# A minibinder against dynein light chain roadblock

The target is dynein light chain roadblock from Percomorphaceae, a small accessory subunit of the dynein motor.

Target sequence: MAGTEHAEVEETLKRIEVHKGVIGTIVVNAEGIPIRTTLDFSTAVQYAGLLRTLTIMARSTVRDIDPQNDLTCLRIRSKKHEILVAPENDFLLIVIQNPCE

The starting binder, 77 residues long: SLSIKVEIKRIKGYIYVGVKIDGILFIFRYPNPDDDDDNDIKVKVSYVEDKDGNLDVTIEVEVNGEKRTVEIILEPQ

Computed backbone of the complex, before any changes:
């Protein structure tokens, strides 16, 4: 069971990582630790901490508005980057990519 | 032929063991409340190729007797 879930996450990441415009990926566990990344250690730790905090607040906001709802995706677009954060079971999948034109 | 690199970082109260396999960094965090710099750290990476050409990789990291194991599947290039 755990191995199957791990393999599905790994396969999904491989498809994302080859997509044009993807700069990097980070997987964050329930403890807030970046357990898998294509980026360097310092960048992964910084992004994991900041984005986990923001995601918790966003999830709280969504559920406060409608307790029967739940956050599925957080998208942050800035001048230089677009960051996608998707909760997957007990993990966060973080994708950093070039912004859309 | 599998590219494996290990890095260790100590940040107050913790030891992080990074195992980089083919450009992907896998990170393990252990408590280090006394901020010791003489920890016993062991890393073992083994793999078996399945019939589809995928690599079933096992990463074992042990710090001061506490062992953790992660299994991953790597598709060929």
């Amino acid at each position: 069971m755990a191995g199957t879930e791990h393999a599905e996450v790994e396969e999904t990441l491989k498809r994302i990582e080859v997509h044009k415009g993807v700069i990097g990926t980070i997987v964050v566990n329930a403890e807030g630790i970046p357990i898998r990344t294509t980026l360097d250690f310092s960048t992964a730790v910084q992004y994991a901490g900041l984005l986990r905090t923001l995601t918790i607040m966003a999830r709280s906001t969504v559920r406060d508005i409608d307790p029967q709802n739940d956050l599925t995706c957080l998208r942050i677009r800035s001048k230089k980057h677009e960051i996608l954060v998707a909760p997957e079971n007990d993990f966060l999948l973080i994708v950093i990519q070039n912004p859309c034109e | 032929s599998l590219s494996i690199k290990v890095e260790i970082k100590r940040i107050k109260g913790y030891i992080y063991v990074g195992v980089k396999i083919d450009g992907i960094l896998f990170i393990f965090r252990y408590p280090n409340p006394d901020d010791d710099d003489d920890n016993d750290i062991k890393v073992k990476v083994s793999y078996v190729e399945d019939k589809d050409g995928n690599l079933d990789v096992t990463i074992e990291v042990e710090v001061n007797g506490e062992k953790r194991t992660v299994e991953i599947i790597l598709e060929p290039q």

The site on the target comprises a strand running from Ile35 to Thr37, the loops on either side, the helical residue Phe41, and an N-terminal stretch bearing His6, Glu10 and Lys14. The binder's third strand pairs with the target strand through backbone hydrogen bonds.

All structures here are computed, and every effect on binding is a judgement drawn from a predicted interface rather than a measurement. Each step is compared with the parent, meaning the best design so far. Substitutions are always in the binder, and target residues are identified as such.

## The paired strand and the sixth strand

Step 1 is p.Ile27Phe + p.Ile72Leu. Ile27, on the third strand, lies against target Pro34 and Phe41 and makes a backbone hydrogen bond to target Ile35, while Ile72, on the sixth, rests on target His6. Were the binder to take on both, the predicted result would be weaker binding. The variant cannot be placed reliably. An aromatic ring may crowd position 27, but either substitution could be responsible.

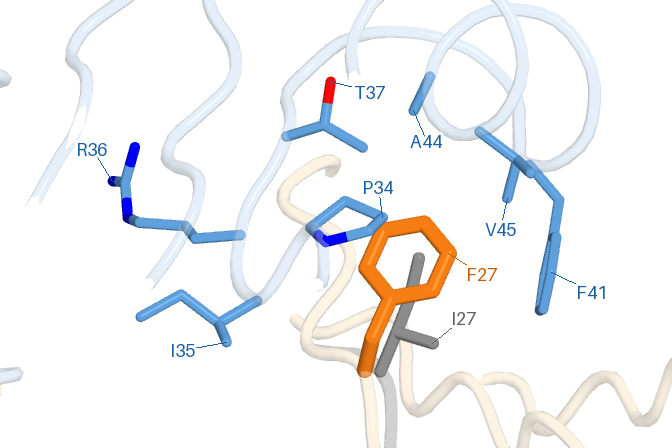
The p.Ile27Phe substitution, with the old side chain gray, the new one orange, and target residues including Pro34, Ile35 and Phe41 blue. The close-ups each come from a single predicted structure, whose polar contacts are dashed; the description keeps to bonds found in a majority of the models.

Step 2, p.Gly23Lys + p.Ile27Lys, replaces the same isoleucine and a loop glycine that grazes target Thr37 and Thr38. This variant is expected to associate far less readily than the parent. Again there is no trustworthy model of the complex, although burying a charge between target Pro34 and Phe41 would plausibly be costly.

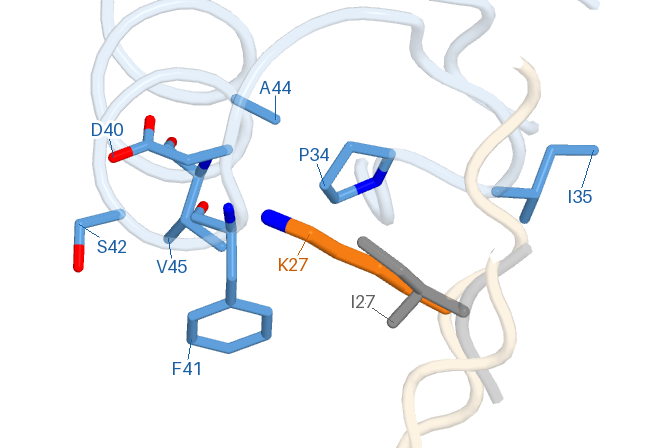
The p.Ile27Lys substitution, laid onto the parent's pose, near target Pro34, Ile35 and Phe41.

Step 3 puts p.Val70Phe + p.Ile73Tyr on the sixth strand, where the old residues just brush target His6 and Glu10, respectively. Computed binding afterwards is about unchanged. Phe70 now leans on target His6, Tyr73 lies on target Ala7, and the backbone of Glu75 hydrogen-bonds to target Lys14. The added contacts bring no evident benefit, and the parent stays.

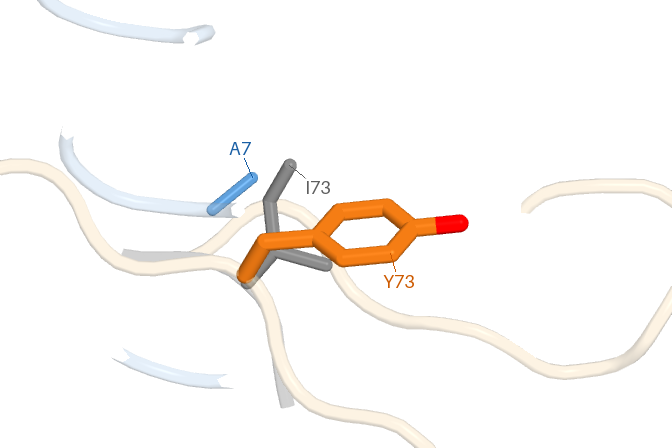
The p.Ile73Tyr substitution beside target Ala7.

Step 4 is p.Ile73Val alone, shortening the side chain that skims target Glu10. Predicted affinity is essentially unaltered. Val73 makes only glancing contact with target Glu10 and Lys14, as suits a peripheral position, and the variant is not kept.

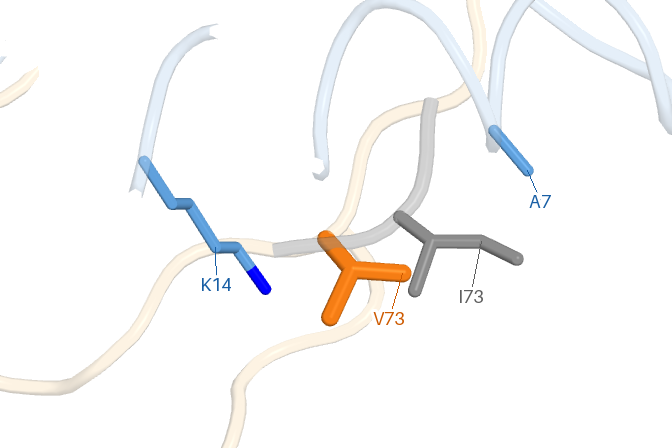
The p.Ile73Val substitution with target Ala7 and Lys14.

Step 5 is p.Phe26Tyr + p.Ile73Val, combining that substitution with one at Phe26, which lies against target Arg36 from the third strand. Modelled engagement improves, and this becomes the parent. Tyr26 keeps the arginine contact and adds a hydrogen bond to target Glu10, while Val73 only brushes target Lys14. Since the valine alone was neutral, the gain probably comes from the tyrosine hydroxyl, a good donor for a carboxylate.

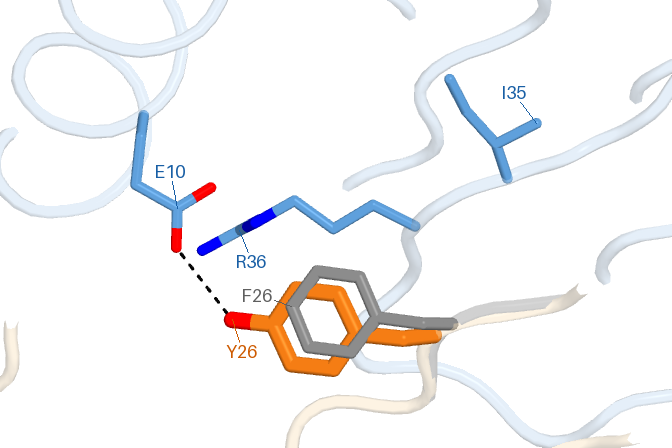
The p.Phe26Tyr substitution among target Glu10, Ile35 and Arg36.

## Across the sheet and out to the tail

Step 6, p.Glu7Asp + p.Tyr26Ala, shortens a first-strand glutamate at the fringe of target Phe41 and removes the tyrosine that meets target Glu10 and Arg36. Adopting the pair would bring a large predicted loss of binding. No dependable pose emerges. The likeliest cause is that alanine supplies neither ring nor hydroxyl, though it is not tested alone.

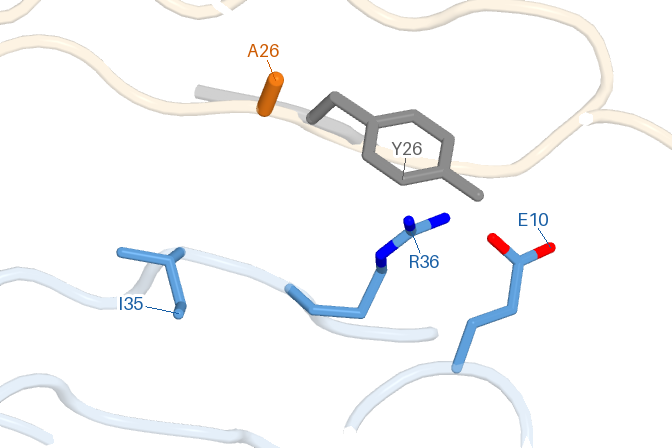
The p.Tyr26Ala substitution facing target Glu10, Ile35 and Arg36.

Step 7, p.Glu7Asp + p.Tyr16Arg, repeats the aspartate and replaces Tyr16, which rests on target Phe41 from the second strand. The variant is predicted to associate less readily than the parent. Arg16 still reaches that ring, but Asp7 has no lasting contact and binder Lys9 loses its packing there. The pair seems to leave the phenylalanine less well covered.

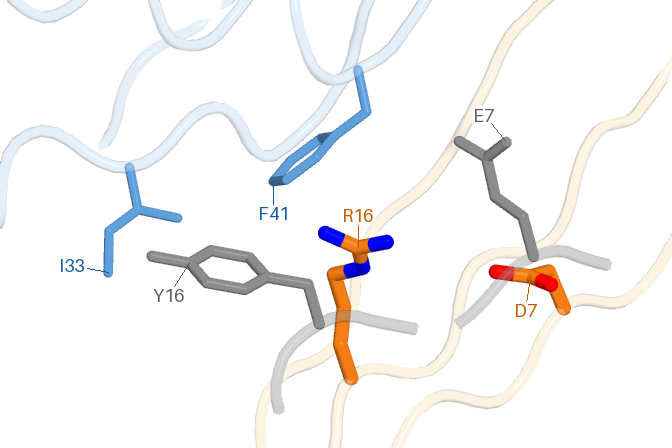
The p.Glu7Asp + p.Tyr16Arg pair with target Ile33 and Phe41.

Step 8 is p.Glu71Val + p.Glu75Tyr. These glutamates, on the sixth strand and in the tail beyond it, scarcely reach target Met1 and Lys14, respectively. Binding after the substitutions is computed to be much the same. Val71 grazes target His6 and Tyr75 settles on target Glu11, contacts perhaps too peripheral to matter. Neither is retained.

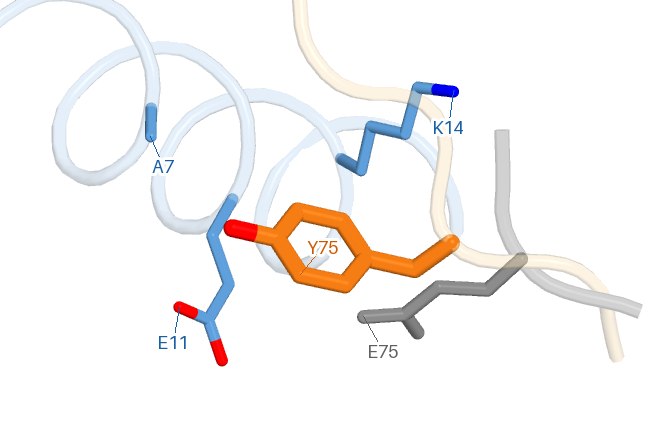
The p.Glu75Tyr substitution near target Ala7, Glu11 and Lys14.

## Along the third strand

Step 9 is p.Leu25Val + p.Ile27Val. Leu25 lies against target Thr37 and Phe41, and Ile27 against target Pro34, Ile35 and Phe41, and both pair with the target strand through their backbones. Predicted affinity is severely compromised. The backbone hydrogen bonds survive, but Val25 no longer reaches target Phe41 and Val27 loses target Pro34. Binder Glu7 picks up contact with the phenylalanine without making good the loss. Strand pairing apparently needs support from side chains of sufficient length.

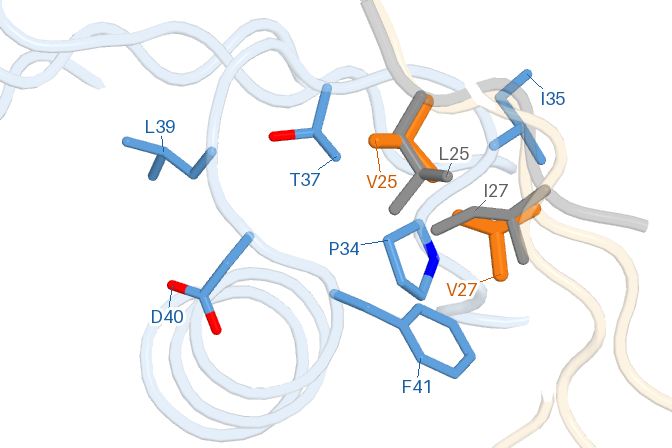
The p.Leu25Val + p.Ile27Val pair against target Pro34, Ile35, Thr37 and Phe41.

Step 10, p.Leu25Ser, changes only the leucine that spans target Thr37 and Phe41. Modelled engagement is reduced relative to the parent. Serine preserves the backbone hydrogen bond but packs against neither residue, which suggests that the leucine's nonpolar bulk contributes in its own right.

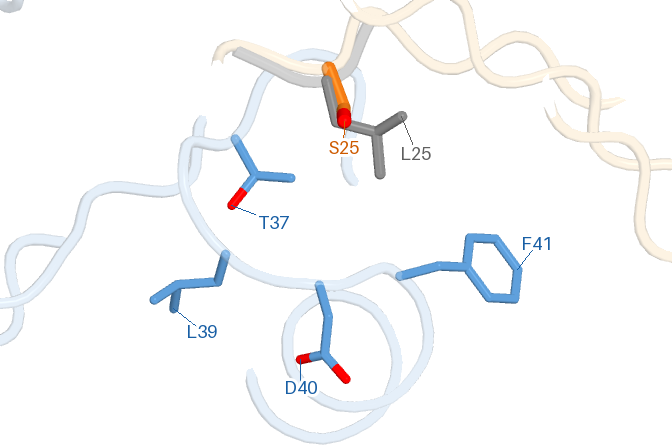
The p.Leu25Ser substitution beside target Thr37, Leu39, Asp40 and Phe41.

Step 11, p.Ile27Leu + p.Val70Ile, swaps the isoleucine on target Pro34, Ile35 and Phe41 for its isomer and enlarges Val70, which has no persistent contact in this parent. With both in place, no real change in binding would be expected. Leu27 reproduces the isoleucine's contacts, and Ile70 just reaches target His6. Position 27 seems to tolerate different branching when size and aliphatic character are preserved. The parent stays.

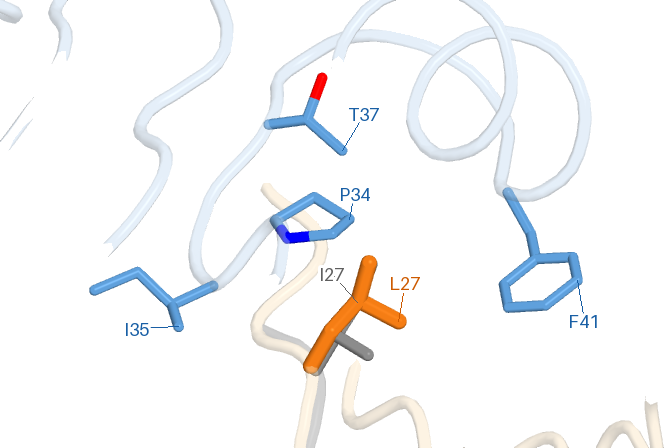
The p.Ile27Leu substitution with target Pro34, Ile35, Thr37 and Phe41.

Step 12, p.Leu25Tyr + p.Ile27Met, puts longer side chains at both third-strand positions that meet target Phe41. In the prediction, this variant associates less readily than the parent. Yet the old contacts persist, Tyr25 adds target Leu39, and binder Tyr16 gains target Val45. The contacts do not explain the loss, though crowding by the ring or the flexibility of methionine might.

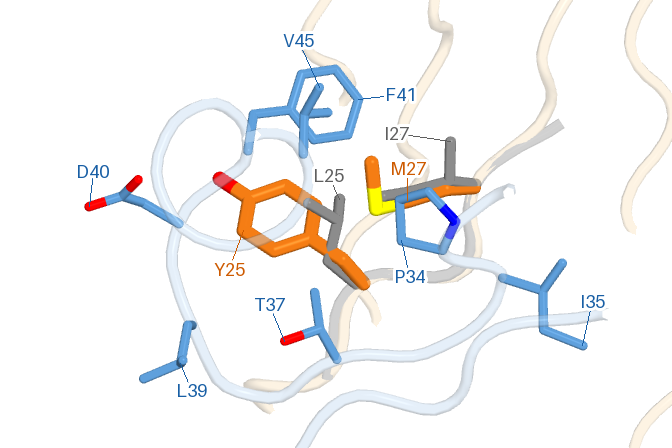
The p.Leu25Tyr + p.Ile27Met pair among target Pro34, Thr37, Leu39, Phe41 and Val45.

Step 13, p.Tyr30Phe, removes a hydroxyl farther along the strand, from a residue with no stable hold on the target. Predicted binding remains about where it was. Phe30 is equally uninvolved in the interface and is not carried forward.

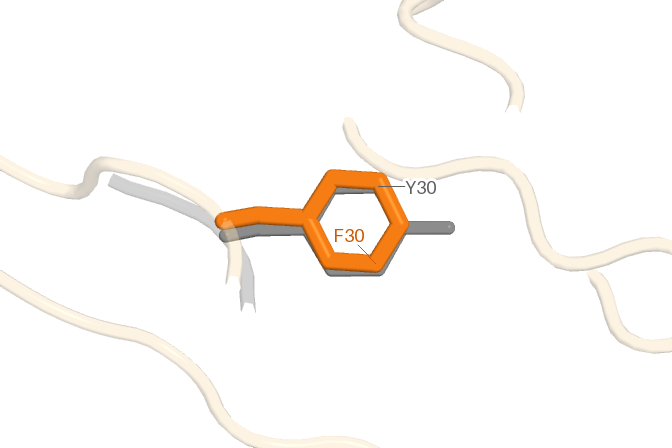
The p.Tyr30Phe substitution, with no target residue near enough to draw.

## The sheet facing target Phe41

Step 14 is p.Gly18Val, at a second-strand glycine that makes no regular contact with the target. Predicted affinity is improved, and the variant becomes the parent. Val18 packs against target Phe41, and binder Leu25 gains contact with target Asp40. The valine probably fills a gap beside the aromatic ring. It may also steady the sheet, since valine favors a strand conformation far more than glycine does.

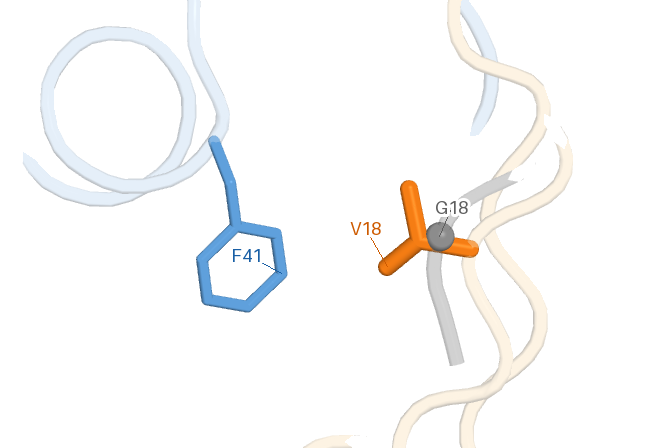
The p.Gly18Val substitution next to target Phe41.

Step 15 is p.Lys9Leu + p.Glu71Ala. Lys9 lies on target Phe41 from the first strand, while Glu71 lightly touches target Gly3 and His6. Computed engagement falls below the parent's. Leu9 still meets the phenylalanine and Ala71 still skims the histidine, so the contacts offer little explanation, and the cost cannot be assigned to either substitution.

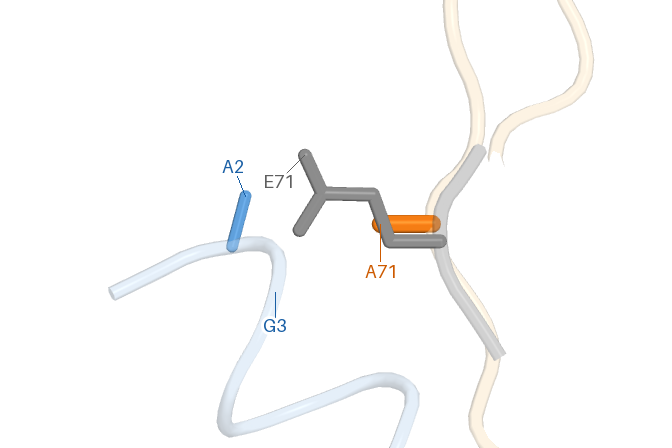
The p.Glu71Ala substitution near target Ala2 and Gly3.

## Around target Arg36

Step 16 is p.Ile24Trp + p.Leu25Thr. On the third strand, Ile24 rests on target Arg36, and Leu25 contacts target Thr37, Asp40 and Phe41. Were the binder to carry both, it would be expected to bind far more weakly. The model cannot settle on how this variant docks. Threonine is short and polar, like the serine tried at position 25, and may share its shortcoming, while the bulky tryptophan could add a clash.

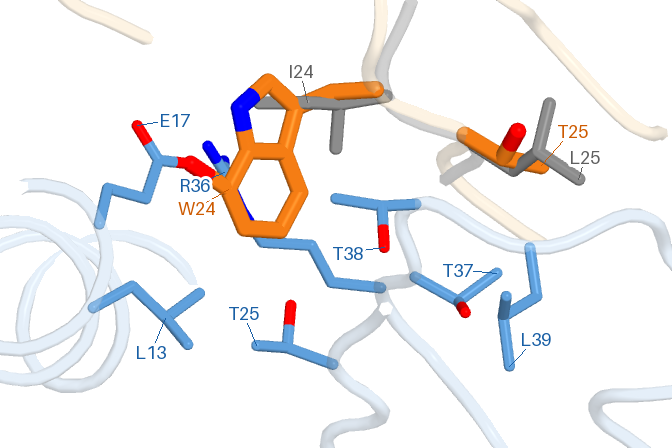
The p.Ile24Trp + p.Leu25Thr pair with target Leu13, Glu17, Arg36 and Thr37.

Step 17, p.Ile24Val + p.Glu75Pro, trims the isoleucine on target Arg36 and replaces a tail glutamate that has no consistent contact in this parent. Binding afterwards is predicted to improve, and both substitutions are kept. Val24 still lies on the arginine and Pro75 finds no steady partner, so their contacts do not account for the gain. Proline might stiffen the tail, but neither substitution is tested separately.

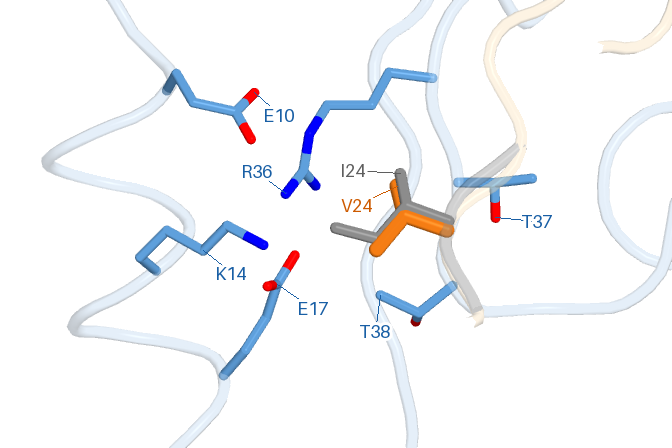
The p.Ile24Val substitution amid target Glu10, Lys14, Glu17 and Arg36.

Step 18 is p.Tyr26Phe + p.Ile27Val. Tyr26 hydrogen-bonds to target Glu10 and lies on target Arg36, while Ile27 meets target Pro34, Ile35 and Phe41. Predicted affinity is heavily compromised. Phe26 holds the arginine but cannot make the hydrogen bond, and Val27 again falls short of target Pro34. Both losses probably matter, in keeping with steps 5 and 9.

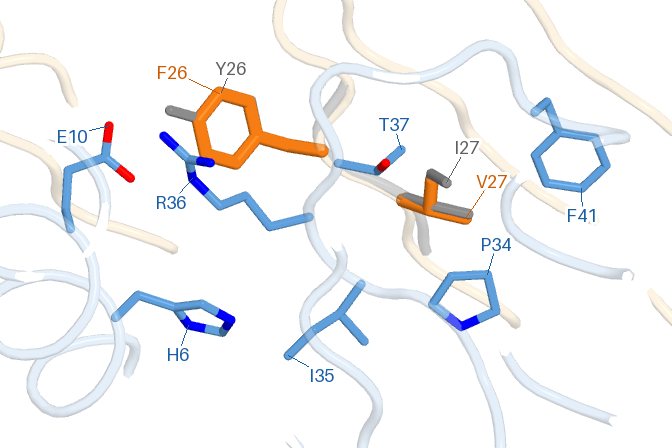
The p.Tyr26Phe + p.Ile27Val pair with target Glu10, Pro34, Arg36 and Phe41.

## The whole interface

The best design overall comes from step 17 and carries p.Gly18Val + p.Ile24Val + p.Phe26Tyr + p.Ile73Val + p.Glu75Pro. It is predicted to bind far better than the starting design, and its interface is modelled with confidence.

Final sequence: SLSIKVEIKRIKGYIYVVVKIDGVLYIFRYPNPDDDDDNDIKVKVSYVEDKDGNLDVTIEVEVNGEKRTVEIVLPPQ

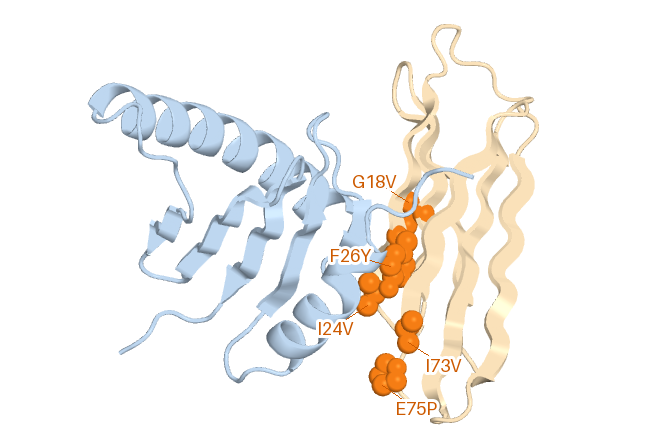
The final complex, with the target pale blue, the binder pale orange, and side chains that differ from the start as orange spheres.

In this model the sixth strand also engages the target's N-terminus. Thr69 makes backbone hydrogen bonds with target Ala2 and Thr4, Val70 lies on target His6, and Ile72 on target Glu10. Substitutions confined to positions 70, 71, 73 and 75, however, made little predicted difference in the parents where they were tried.

Above all, the predictions favor a binder strand that pairs with target Ile35 and Thr37 and carries medium-sized aliphatic side chains: leucine at 25, and isoleucine or leucine at 27. They favor enclosing target Phe41 with those residues together with binder Lys9, Ile11, Tyr16 and a valine at 18. On the strand's other face they favor tyrosine at 26, whose ring lies on target Arg36 while its hydroxyl reaches target Glu10, and a compact aliphatic residue at 24.

The predictions disfavor short or polar residues at 25, loss of the tyrosine at 26, and shortened or charged side chains at 27. Variants with an aromatic ring at 24, 25 or 27, methionine at 27, arginine at 16 or leucine at 9 also fare worse. Apart from serine at 25, these warnings rest on paired substitutions, so they apply most firmly to the combinations tried.